# A Minibinder at the Surface of an Odoribacter Redoxin Domain-Containing Protein

Target, a redoxin domain-containing protein from Odoribacter: MGCTSSKKEIKQVVEHWMGKEIVFPSNLTMKIYGKDTLDYSLLNHKYKIFHYVDTNGCHECQLKFYEWQRLQKQIDSLQTDIAIVYVVFAKHYHPVEVSQQLNRFGTPIIYDSLGIMDKQNNLSFNPRYKTFLLDSMNHVIGIGNPVTNKQVWEWYKIKIGDIRKKETITQ

Starting minibinder, 66 residues: MSEFLRELLELLKEILESKGYDVSGVKDAKEAYKKVKKVPPSDLPPEIYAQIVPDILEAYEEEEEQ

The site combines helical target residues, including Ile10, Val14, Trp155 and Ile158, with strand residue Ile143 and loop residue Arg128. Binder helix 1 lies along the target from Gln151 to Lys165, while binder helix 3 reaches target Ile10, Arg128, Ile143 and Trp155. All structures are modelled, and every binding outcome is a prediction from scoring them, not a measurement.

Each variant places substitutions in the current lead, the best binder so far.

## 1. Q51R

Binder Gln51 rests against target Val14, Ile143 and Trp155 and hydrogen-bonds to the Ile143 backbone. With arginine, computed binding goes down sharply. No reliable binding arrangement emerges, perhaps because the longer, charged side chain cannot fit this largely nonpolar niche.

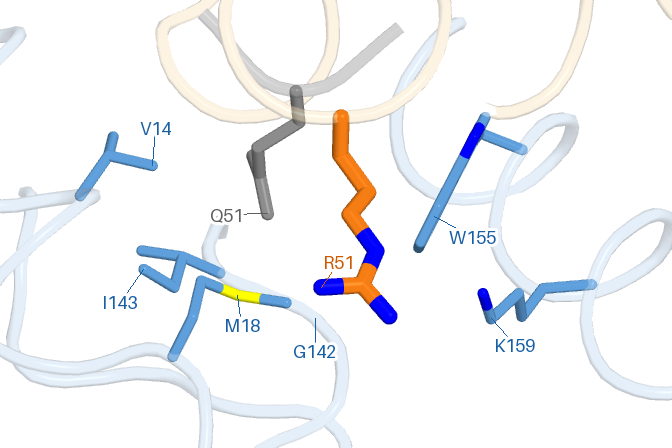
Q51R, with the old side chain gray, the new one orange, and target residues including Val14, Ile143 and Trp155 blue. The close-ups each come from a single predicted structure, whose polar contacts are dashed; only those that persist from model to model count as bonds in the text.

## 2. E47K

Binder Glu47 forms a salt bridge with target Arg128. The lysine variant is predicted to bind far more weakly. Its placement is uncertain, but charge reversal probably turns attraction into repulsion.

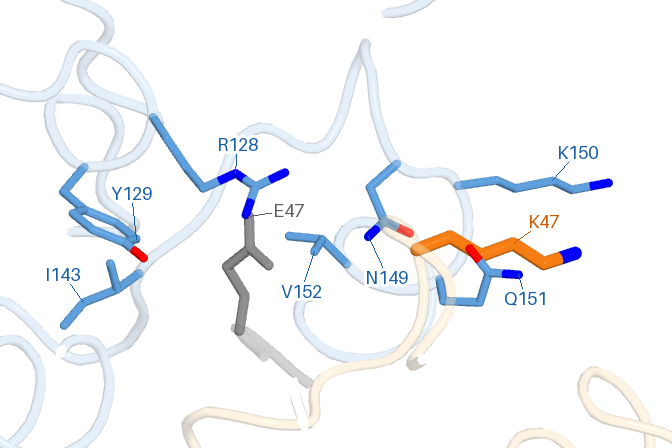
E47K laid onto the earlier design's pose, near target Arg128 and Tyr129.

## 3. S42E and I52V

Binder loop residue Ser42 has no lasting target contact, while Ile52 in helix 3 touches target Trp155. The modelled interaction gets much stronger, and this variant becomes the current lead. Glu42 grazes target Cys3, and Val52 keeps the tryptophan contact. The smaller valine may fit more comfortably, but neither substitution can be credited alone.

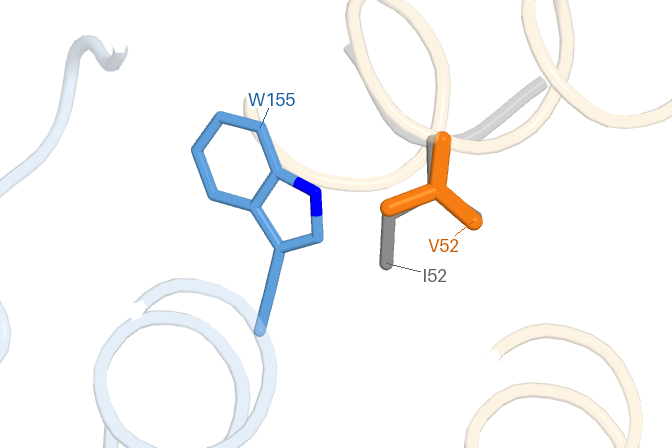
I52V beside target Trp155.

## 4. I56F

Ile56, in binder helix 3, makes no persistent target contact. The predicted effect of phenylalanine is positive, and it is carried forward. Phe56 also stays off the target, but binder Asp55 gains contact with target Trp155, while contacts with target Cys3, Lys11 and Val152 lapse. An indirect adjustment of the helix is plausible.

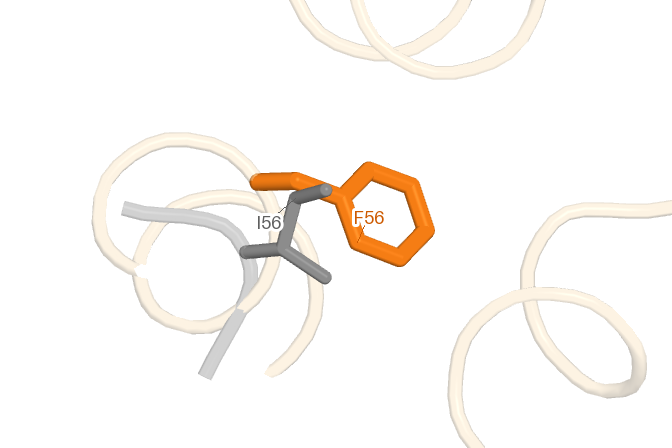
I56F, with no target residue close enough to draw.

## 5. P54I

Pro54, also in binder helix 3, has no regular partner on the target. The isoleucine variant is far inferior by the score. Ile54 brushes target Val14 and binder Ile48 gains packing, but binder Pro41 and Tyr49 lose target Lys7, and binder Pro46 loses target Arg128. The proline may maintain a helix shape that positions these residues.

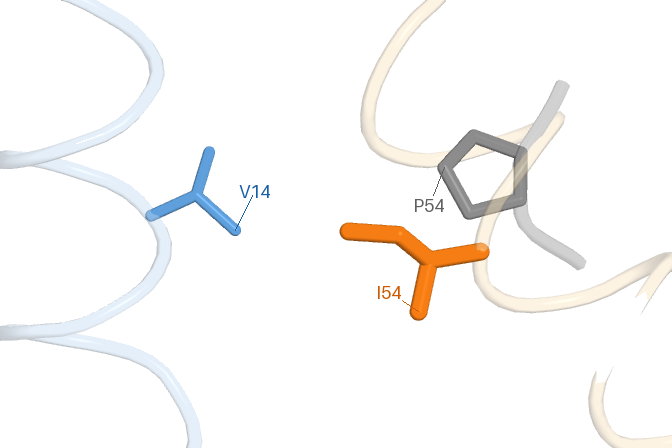
P54I near target Val14.

## 6. E7P and L8F

Glu7 and Leu8 in binder helix 1 both lean on target Ile158. The predicted effect is strongly negative, and no dependable complex is found. Proline could disrupt the helix, or phenylalanine could crowd the interface; their effects cannot be separated.

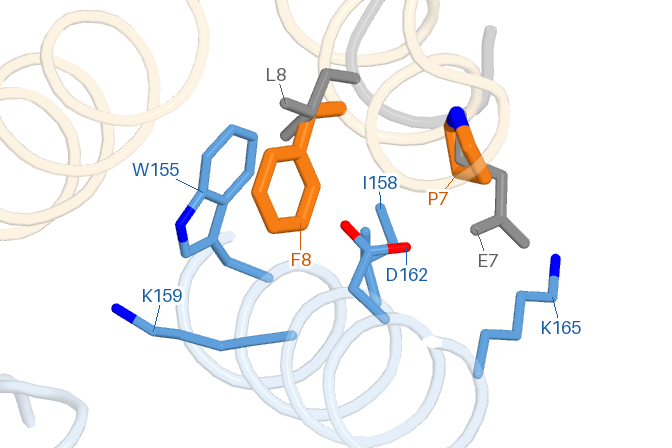
E7P and L8F near target Trp155, Ile158 and Asp162.

## 7. I15E and Q51E

Binder Ile15, in helix 1, touches target Gln151. Binder Gln51 now contacts target Met18, Ile143 and Trp155, keeping its backbone hydrogen bond. With both replaced, the modelled interaction gets much weaker, and the binder's position is unresolved. Charged glutamate cannot donate a hydrogen bond as glutamine can and is costly to bury, although either substitution could be responsible.

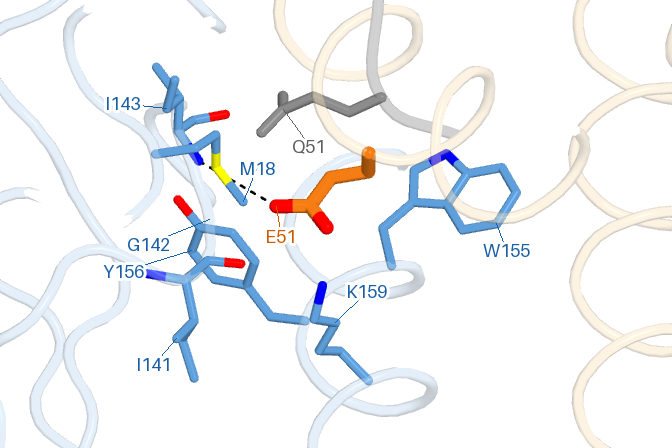
Q51E among target Met18, Ile143 and Trp155.

## 8. Q51N

This substitution shortens binder Gln51, the hydrogen-bond partner of target Ile143, by one methylene. Computed binding goes down steeply. Asn51 retains that bond and touches target Ile143 and Trp155, but no longer Met18; binder Glu47 picks up target Val152. The amide apparently needs glutamine's reach to fill the niche.

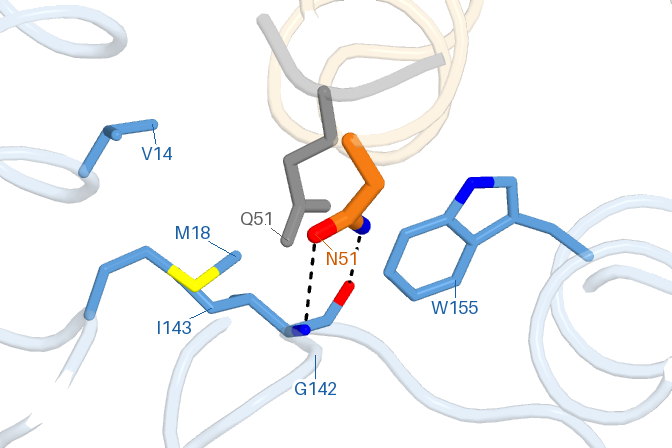
Q51N with target Met18, Ile143 and Trp155.

## 9. P41K and I48L

Binder loop residue Pro41 lies against target Lys7, and Ile48 in helix 3 against target Gln151. The variant is predicted to bind much more weakly. Lys41 holds no stable contact, whereas Leu48 keeps Gln151 and adds target Val152. Lost loop rigidity or repulsion between the lysines may contribute, but the leucine cannot be excluded.

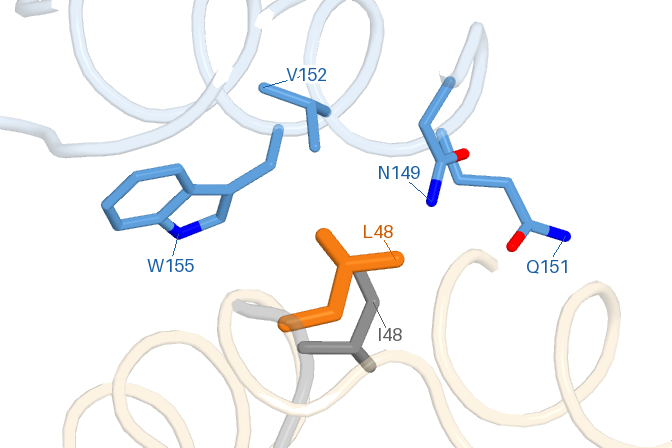
I48L near target Gln151 and Val152.

## 10. E7K

Binder Glu7 sits against target Ile158. With lysine, computed binding is essentially unchanged, and the current lead keeps glutamate. Lys7 makes the same contact, suggesting that the side chain's hydrocarbon portion matters more here than its charge.

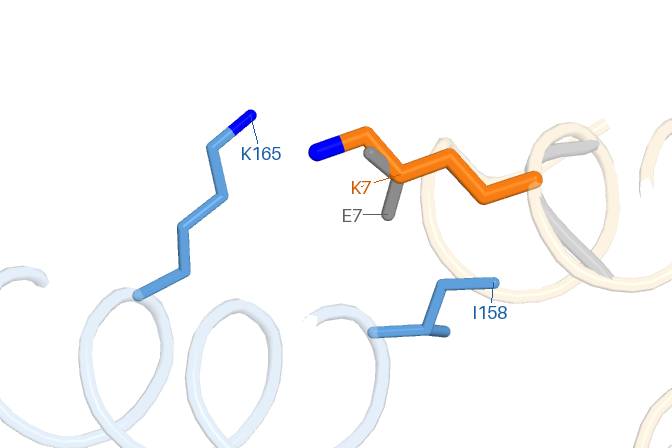
E7K beside target Ile158 and Lys165.

## 11. V26I

Val26 occupies a binder loop without sustained target contact. The isoleucine variant is superior by the score and becomes the current lead. Ile26 likewise stays clear of the target, and the salt bridge from binder Glu3 to target Lys165 disappears. The contacts do not explain the gain.

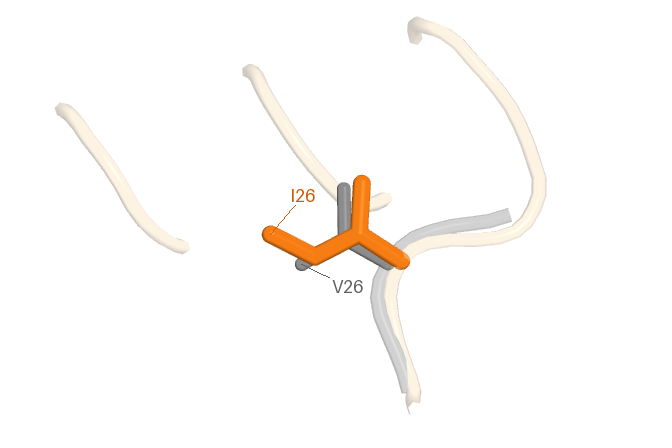
V26I, with no target residue near enough to show.

## 12. P46I and Q51N

In binder helix 3, Pro46 touches target Ile10 and Arg128, while Gln51 now nestles among target Val14, Met18, Ile143 and Trp155. The predicted effect of the pair is strongly negative, with no trustworthy docked structure. Given variant 8, Q51N could suffice to explain this, leaving the role of P46I unknown.

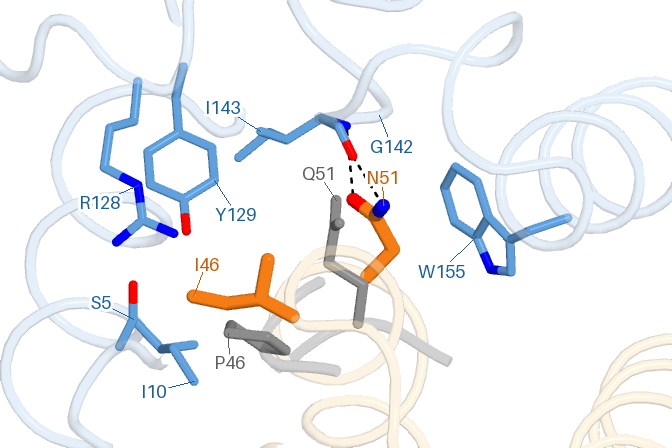
P46I and Q51N with target Ile10, Arg128, Ile143 and Trp155.

## 13. Q51N

Binder Gln51, with those same contacts, is replaced alone in the lead carrying Ile26. The modelled interaction gets far weaker. Asn51 preserves the backbone hydrogen bond and the contact with target Trp155, but loses packing against Val14, Met18 and Ile143. Binder Ala50 also leaves target Ile10, though binder Glu3 and Glu47 gain contacts. Insufficient reach again seems likely.

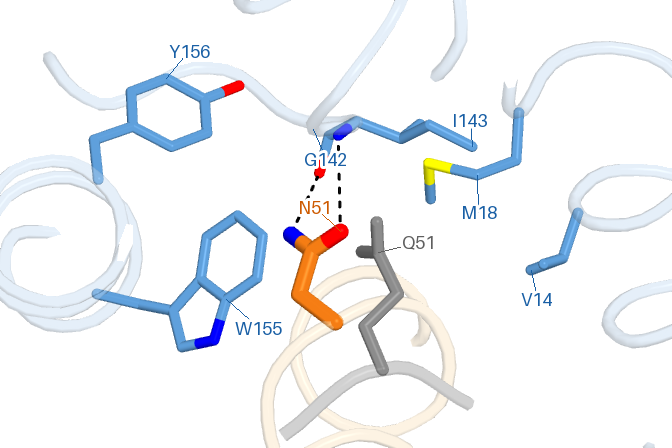
Q51N among target Val14, Met18, Ile143 and Trp155.

## 14. F4W

Phe4 in binder helix 1 meets target Ile158 and Asp162. Tryptophan leaves the design far inferior by the score. Trp4 keeps both contacts and adds target Lys159, so the larger ring may be crowding a surface that phenylalanine already fits.

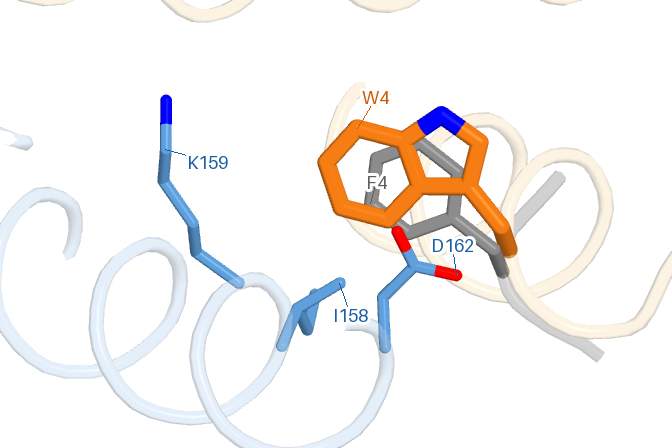
F4W against target Ile158, Lys159 and Asp162.

## 15. I15V

Binder Ile15 rests on target Gln151. The valine variant is predicted to bind more weakly. Val15 maintains the contact, while binder Leu11 gains target Gln151 and binder Glu47 gains target Val152. The smaller side chain probably covers this patch less fully.

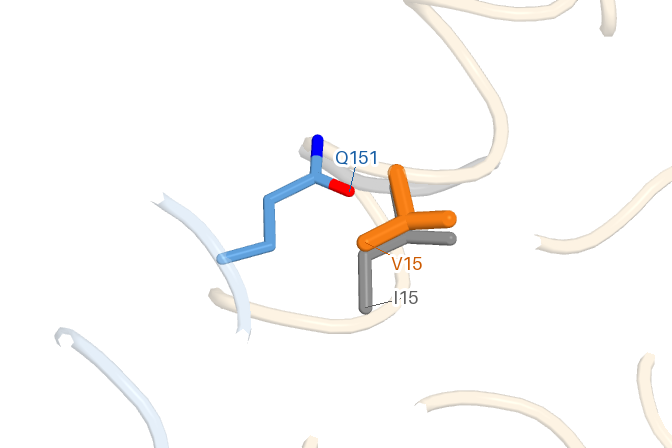
I15V beside target Gln151.

## 16. P46G

Binder Pro46 spans target Ile10 and Arg128. With glycine, computed binding goes down greatly. Gly46 only skims Ile10, although binder Glu3 regains its salt bridge to target Lys165. Removing the ring likely costs both nonpolar surface and backbone rigidity.

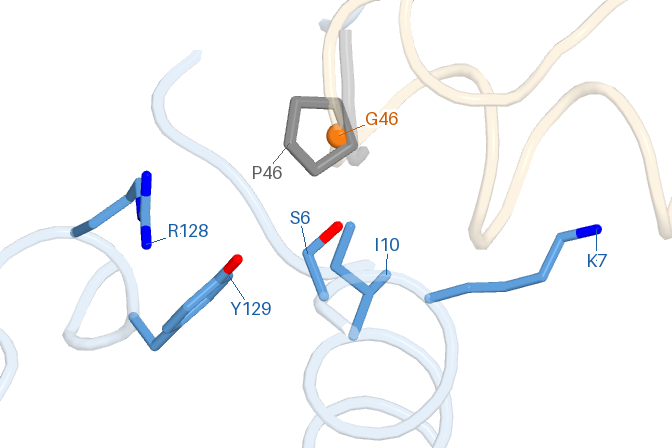
P46G near target Ile10 and Arg128.

## The resulting design

The best design is variant 11, carrying V26I, S42E, I52V and I56F. Its interface is modelled with confidence, and it is predicted to bind far more tightly than the start.

Final sequence: MSEFLRELLELLKEILESKGYDVSGIKDAKEAYKKVKKVPPEDLPPEIYAQVVPDFLEAYEEEEEQ

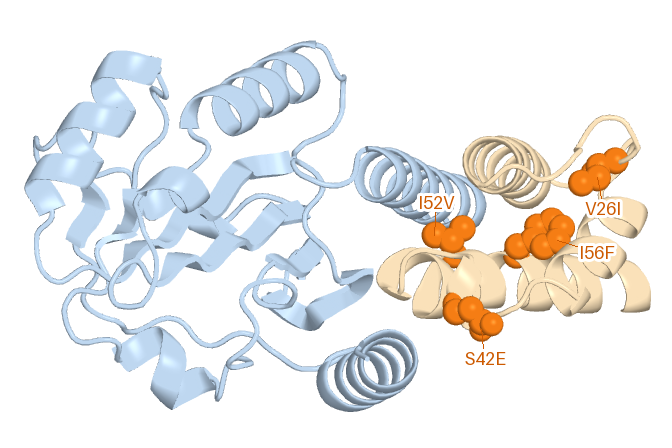
The final complex, with the target pale blue, the binder pale orange and side chains that differ from the start as orange spheres.

## What this target wants from a binder

The predictions favor glutamine at binder position 51: a neutral amide long enough to bond with the backbone of target Ile143 while touching Val14, Met18 and Trp155. Around it, they favor proline at 46 against target Ile10 and Arg128, and an acid at 47 facing Arg128. Binder Val52 and Asp55 contact target Trp155, with Asp55 also pairing with target Lys159, though neither was tested alone.

In helix 1, the favored design presents a nonpolar face: Phe4, Leu8 and Leu11 on target Ile158, and Ile15 on target Gln151. Binder position 7 accepts glutamate or lysine. Outside the contact surface, Ile26 and Phe56 improve predicted binding, and proline is preferred to isoleucine at 54.

The predictions argue against shortening or charging binder residue 51, reversing the charge at 47, enlarging the ring at 4, and trimming 15 or 46. Added contacts alone are a poor guide, since several variants gain them while computed binding falls.